The target was a universal stress protein from Natrialbaceae.

Target sequence: MPDRVLVALDGSKQSENALAYAVDTFPDATLVCFHAIDPFDSDPEGADAEPLTESWLEGEHERADQLFDRALEAVGVDAERIERETSIGAPAESIVAYAEQEAIDGIVVGSYGRGEASHLKLGSVSEVVVRRAPVPVTVVR

Starting minibinder sequence: MTKEEYHEEMEELYLLIRAKYDENPDDERYRGIVARARYALELAAERLGESATKKGLELFEAYFVLISRFLEELQ

Predicted starting complex, target first:
């Protein structure tokens, strides 16, 4: 039985479905909800600050907090089950690095992420994570 | 890592990026990457004189990640 399972969240419905699956499948595990803050992602949505400034970083953390709150509310999971983690970097690389450096027993990701449209194949993040992760990976459709 | 350590490593990474650009001076992709890497390094340099705070150090991490990823894109 895994003790700590990483769930990748990017604000998409698919990532929320991944969290719901993890809640049901690993009832005794701590779920590490993980969101990567990507400096390359010059996301214009909701971004009011100049890139790479202190205000920008504050905005990214606020966005991550809202993303976590929304996902936990949507799934209805008890916050005591959840650890929230953010990391600076590209999503797939950050997920793999976290799993290599921390005590993670498994990873749960959605089949595709925000802005990806193909239901017939893996999104870029899930594909890299499946190929490179040092622990079992569950891809949720 | 301290601000000074992040900045020193960023300078080394920038030199590697410049070396790759010097090998490919006509490639517009490399020109854009060099410009963005220099911008990140300049932002870090501007903040070296400020007191270290948790948020400030996190920002240096973002600069470091950005320039590191630029180098990876060239390899």
């Amino acid at each position: 039985m895994p003790d700590r399972v990483l769930v990748a969240l990017d604000g998409s419905k698919q990532s929320e479905n991944a969290l719901a699956y993890a809640v049901d499948t690993f009832p005794d595990a701590t779920l590490v909800c993980f969101h990567a803050i990507d400096p390359f992602d010059s996301d214009p949505e909701g971004a009011d600050a100049e890139p790479l400034t202190e205000s920008w970083l504050e905005g990214e953390h606020e966005r991550a907090d809202q993303l976590f709150d929304r996902a936990l509310e949507a799934v209805g999971v008890d916050a005591e089950r959840i650890e929230r983690e953010t990391s600076i970097g590209a999503p797939a690389e950050s997920i793999v690095a976290y799993a290599e450096q921390e005590a993670i027993d498994g990873i749960v990701v959605g089949s595709y992420g925000r802005g990806e449209a193909s239901h017939l194949k893996l999104g870029s993040v899930s594909e890299v994570v499946v190929r490179r992760a040092p622990v079992p990976v569950t891809v949720v459709r | 890592m301290t601000k000074e350590e992040y900045h020193e490593e960023m300078e080394e990474l920038y030199l590697l990026i410049r070396a790759k650009y010097d090998e490919n001076p006509d490639d517009e992709r490399y020109r854009g990457i060099v410009a963005r890497a220099r911008y990140a390094l300049e932002l870090a340099a501007e903040r070296l004189g400020e007191s270290a705070t948790k948020k400030g150090l996190e920002l240096f991490e973002a600069y470091f990640v950005l320039i590191s990823r630029f180098l990876e894109e060239l390899q």

Every structure and binding outcome described here was predicted by computation, not measured.

The first mutant had aspartate in place of both Glu58 and Ala62, in the binder's third helix. Glu58 had lain against target Leu57 and hydrogen-bonded to His61, while Ala62 had rested on target Trp56. The mutant came out behind the starting design in the prediction, with no reliable binding position. A shorter reach at 58 or a charge against the aromatic ring could each have been responsible.

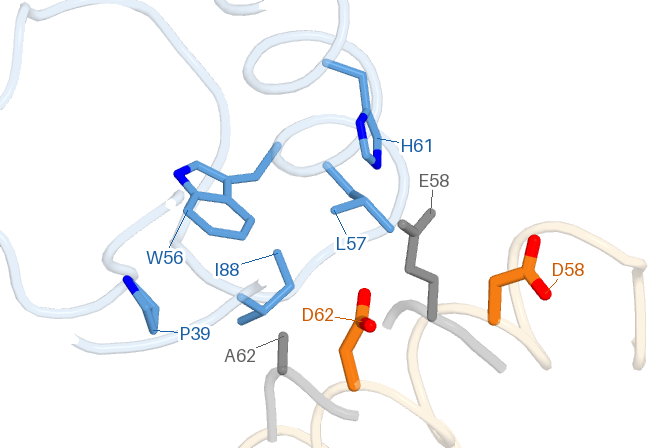
Aspartate in place of binder Glu58 and Ala62 near target Trp56, Leu57 and His61, with old side chains gray, new ones orange and target residues blue. Dashes in these pictures mark polar contacts in a single prediction; the text goes by what most predictions agree on, which may be fewer bonds.

The starting design next received glutamate in place of Tyr39, in the second helix, and isoleucine in place of Leu59, in the third. The tyrosine had grazed target Pro51 and Leu52, and the leucine had sat against target Thr53, Glu54 and Leu57. Predicted affinity decreased, and the binder could not be placed with confidence. Isoleucine branches closer to the backbone and may have fitted poorly, although the mutations were not separated here.

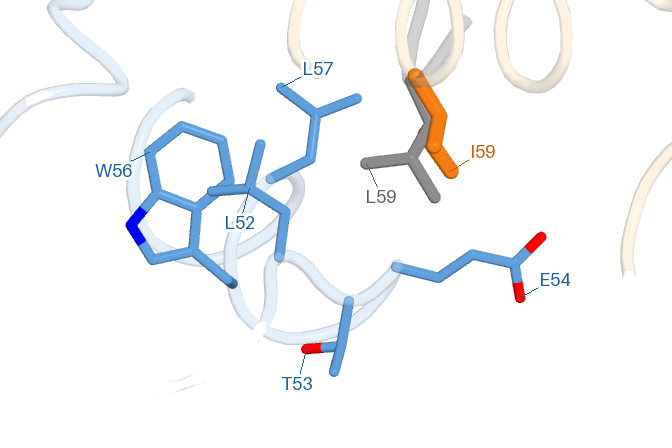
Isoleucine in place of binder Leu59, near target Thr53, Glu54 and Leu57.

Another mutant combined asparagine in place of Lys55 with tryptophan in place of Ala62. The lysine had contacted target Glu54 and formed a salt bridge with target Glu58; the alanine had touched target Trp56. The pair was predicted to be roughly neutral and was not kept. Asn55 hydrogen-bonded to target Glu58, and Trp62 spread across target Ile37, Trp56, Leu57, His61 and Ile88. The binder shifted, bringing its Arg36 and Tyr39 onto target Phe40 but costing its Arg69 several contacts, including a salt bridge to target Asp38. Gains and losses may have cancelled.

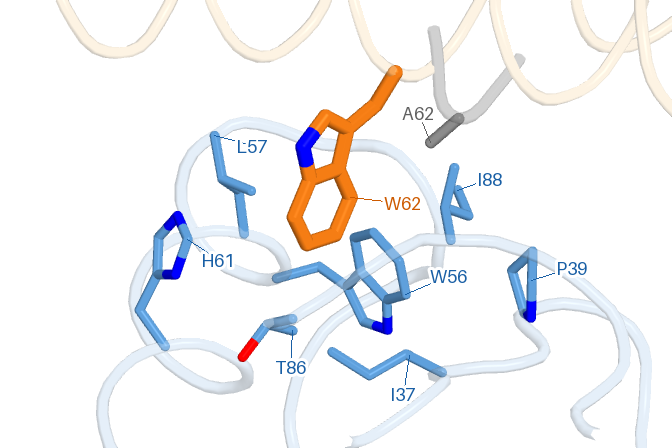
Tryptophan in place of binder Ala62, near target Ile37, Trp56, Leu57, His61 and Ile88.

Serine in place of Leu59 was paired with tryptophan in place of Glu73. The leucine had covered target Thr53, Glu54 and Leu57, and the glutamate had leaned on target Phe40. Together they were predicted to be harmful, and no dependable complex emerged. Small, polar serine probably gave up the leucine's hydrophobic contact, but the tryptophan's share was unknown.

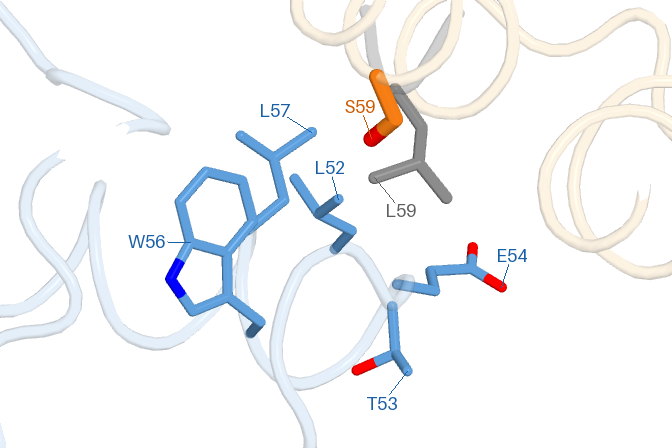
Serine in place of binder Leu59, overlaid on the starting complex near target Thr53, Glu54 and Leu57.

Glycine in place of Glu58 removed the binder side chain that had met target Leu57 and His61. This mutant fell behind in the prediction, its position uncertain. Glycine could supply neither the packing nor the hydrogen bond, and may also have loosened the helix.

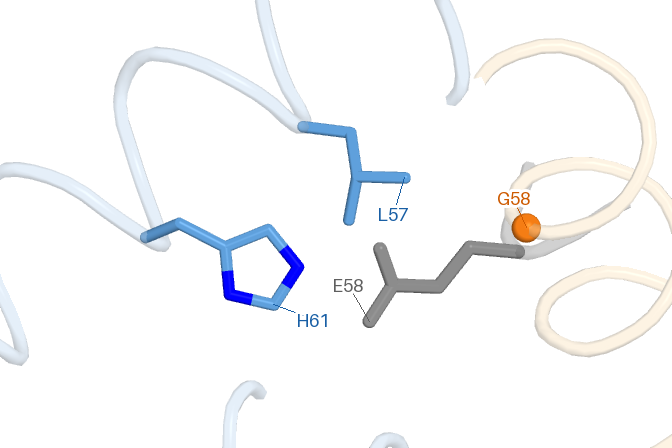
Glycine in place of binder Glu58, near target Leu57 and His61.

Glutamine in place of Leu59 altered the residue facing target Thr53, Glu54 and Leu57. Predicted affinity decreased, and the docking was unreliable. Since glutamine is of broadly similar size, its polar amide was the likely mismatch beside target Leu57.

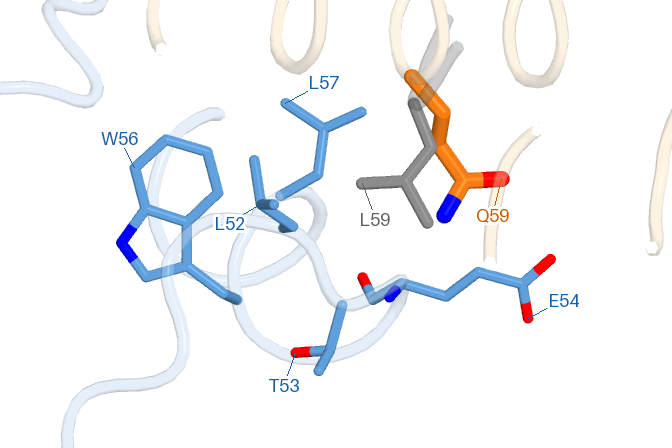
Glutamine in place of binder Leu59, near target Thr53, Glu54 and Leu57.

Glutamine in place of Ala40 lengthened a second-helix residue that had made no consistent contact with the target. The mutant came out ahead in the prediction and became the working design. Gln40 only brushed target Pro51 and Leu52. Binder Ala62 gained contact with target Pro39, while binder Leu43, Lys55 and Arg69 each lost some packing. These changes did not clearly explain the gain.

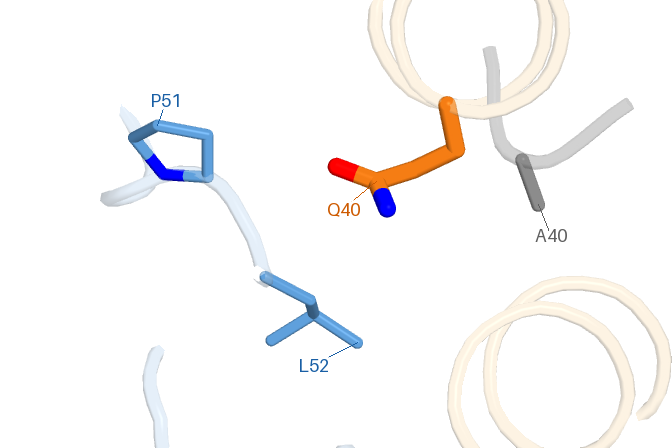
Glutamine in place of binder Ala40, near target Pro51 and Leu52.

The working design was then given threonine in place of Ala62, which had nestled against target Pro39 and Trp56. The mutation was predicted to be very harmful, leaving no credible binding arrangement. Size alone was an unlikely cause, since tryptophan had been accommodated in a shifted double mutant. More plausibly, a hydroxyl and a branch next to the backbone suited neither this nonpolar patch nor the helix.

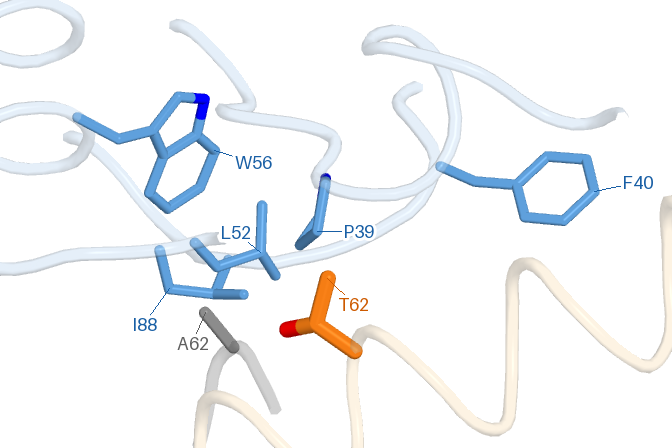
Threonine in place of binder Ala62, overlaid on the working complex near target Pro39, Trp56 and Ile88.

Proline in place of Glu58 changed a binder residue that now touched target Leu57 and Ile88 and still hydrogen-bonded to His61. The mutant came out behind in the prediction. Pro58 made only glancing contact with target Leu57 and Ile88; binder Ala62 reached Ile88, but binder Arg47 lost its packing against target Glu54. As with glycine, the missing hydrogen bond and a less stable helix were plausible causes.

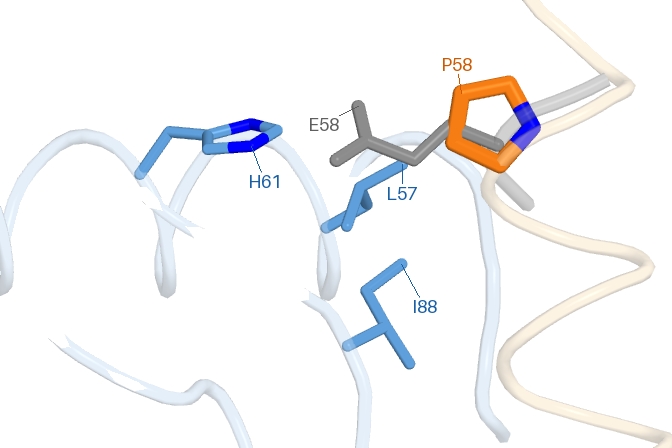
Proline in place of binder Glu58, near target Leu57, His61 and Ile88.

Tryptophan in place of Tyr39 enlarged the ring that had rested on target Pro51. Predicted affinity was essentially unchanged, and the tyrosine stayed. Trp39 met the same proline, so the extra surface apparently found nothing more to cover.

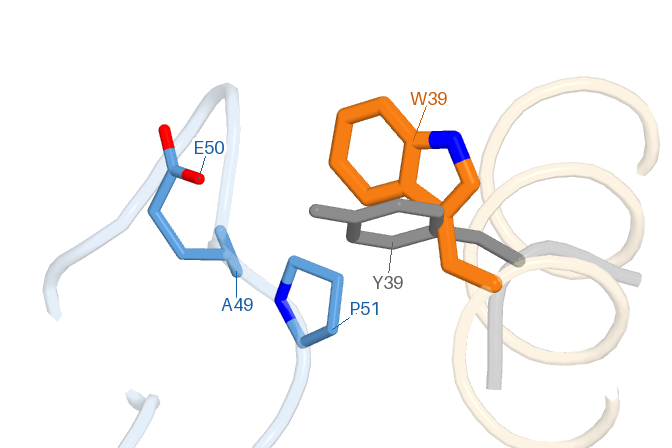
Tryptophan in place of binder Tyr39, near target Pro51.

Leucine in place of Arg36 changed a second-helix residue that had hydrogen-bonded to the backbone of target Asp43 and lain against Ala49. Predicted affinity decreased sharply, and the complex became uncertain. This target loop is rich in acidic residues and offers backbone carbonyls, which leucine could neither complement in charge nor hydrogen-bond to.

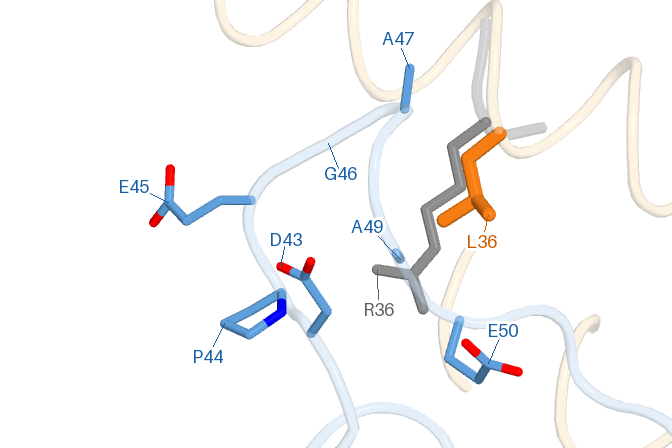
Leucine in place of binder Arg36, overlaid on the working complex near target Asp43, Glu45 and Ala49.

Arginine in place of Leu59 introduced a charge where the leucine had contacted target Leu52, Thr53, Glu54 and Leu57. The mutant finished far behind in the prediction and had no trustworthy placement. Nearby target glutamates apparently could not compensate for losing a compact hydrophobic side chain.

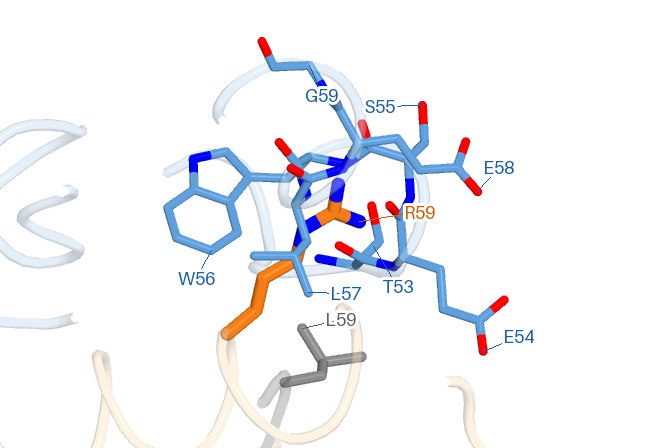
Arginine in place of binder Leu59, overlaid on the working complex near target Thr53, Glu54, Leu57 and Glu58.

Glutamate in place of Tyr39, whose ring had touched target Pro51, was now tested alone. It was predicted to be harmless but no better, and was not kept. Glu39 made no lasting target contact, so the ring seemed dispensable. This pointed to isoleucine at 59 as the problem in the earlier pair, although the background had since changed.

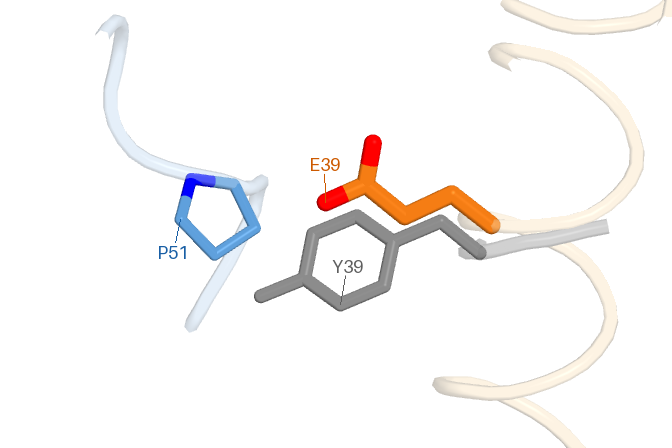
Glutamate in place of binder Tyr39, near target Pro51.

The next mutant carried lysine in place of Arg36 and methionine in place of Tyr63. The arginine had bonded to the backbone of target Asp43 and touched Ala49; the third-helix tyrosine had lain on target Leu52 and bonded to its backbone. Predicted affinity increased, and both mutations entered the working design. Lys36 just reached target Gly46, and Met63 skimmed Leu52. Binder Gln40 now contacted target Pro51 and hydrogen-bonded to the Leu52 backbone, while binder Ala62 gained target Ile88. Removing the tyrosine may have let Gln40 take over its bond, but neither mutation could be credited alone.

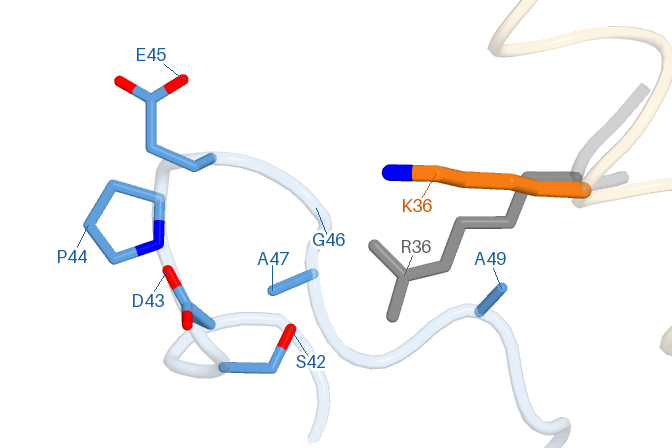
Lysine in place of binder Arg36, near target Asp43, Pro44, Glu45 and Gly46.

Arginine in place of Lys55 changed a third-helix residue that by then only grazed target Leu57. The mutation was predicted to be helpful and was carried forward. Arg55 lay along target Leu57 and His61 and formed a salt bridge with target Glu58, although binder Gln40 lost its contact with Pro51. Arginine's longer reach and broad, flat tip probably allowed packing and charge pairing at once.

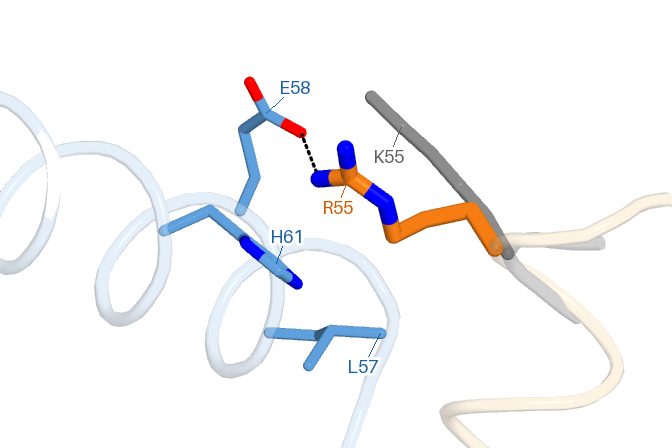
Arginine in place of binder Lys55, near target Leu57, Glu58 and His61.

Leucine in place of Lys36 removed an amine that, in the current working design, hydrogen-bonded to the backbone of target Pro44, with the side chain against Pro44 and Glu45. The prediction put this mutant far behind, without a well-defined complex. The result reinforced the inference that this acidic loop needed a long, positively charged hydrogen-bond donor.

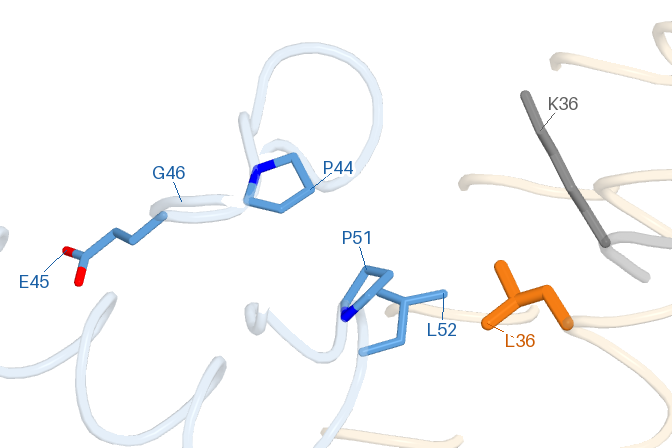
Leucine in place of binder Lys36, near target Pro44, Glu45 and Gly46.

Asparagine in place of Arg55 shortened the residue that had spanned target Leu57 and His61 and paired with target Glu58. Predicted affinity decreased, so the arginine stayed. Asn55 retained only the contact with Leu57, probably lacking the length and charge for the rest. Its earlier neutral showing had been against lysine, and alongside tryptophan at 62.

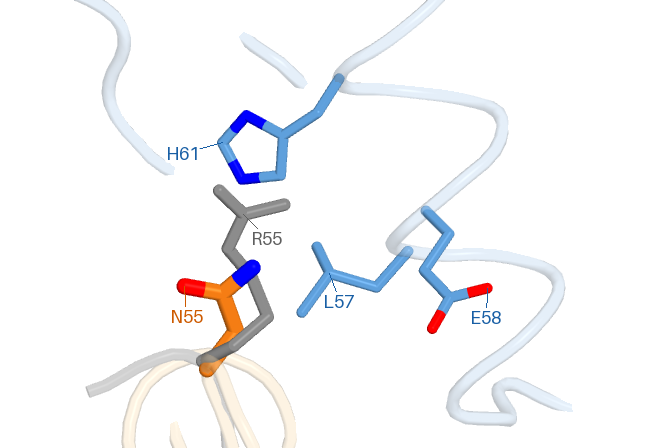
Asparagine in place of binder Arg55, near target Leu57, Glu58 and His61.

The best design overall carried lysine in place of Arg36, glutamine in place of Ala40, arginine in place of Lys55 and methionine in place of Tyr63. It came out far ahead of the starting design in the prediction, with a confidently modelled interface.

Final minibinder sequence: MTKEEYHEEMEELYLLIRAKYDENPDDERYRGIVAKARYQLELAAERLGESATKRGLELFEAMFVLISRFLEELQ

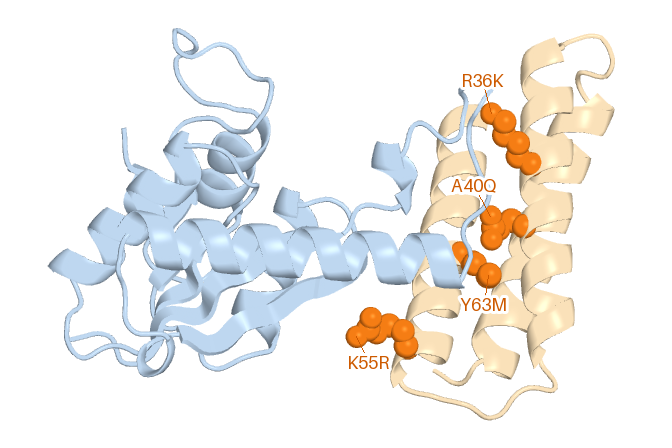
The whole final complex, with the target pale blue, the binder pale orange and side chains that differ from the start as orange spheres.

The predictions favored a nonpolar core on the binder's third helix, with Leu59 against target Leu52 and Leu57, and Ala62 against target Pro39, Trp56 and Ile88. Binder Val65, Leu66 and Phe70, never mutated, extended this surface over target Pro39, Phe40 and Ile88. Around the core, the predictions favored long polar side chains: lysine or arginine at 36 for the acidic loop, glutamine at 40 for the target Leu52 backbone, arginine at 55 for target Glu58, and glutamate at 58 for target His61. Binder Arg47, also untested, paired with target Glu54. Methionine at 63 was supported only together with Lys36, and position 39 tolerated both aromatic and acidic residues. The predictions argued against leucine at 36, asparagine instead of arginine at 55, glycine or proline at 58, polar or charged residues at 59, and threonine at 62. Aspartate at 58 or 62 and isoleucine at 59 were also suspect, although tested only in pairs.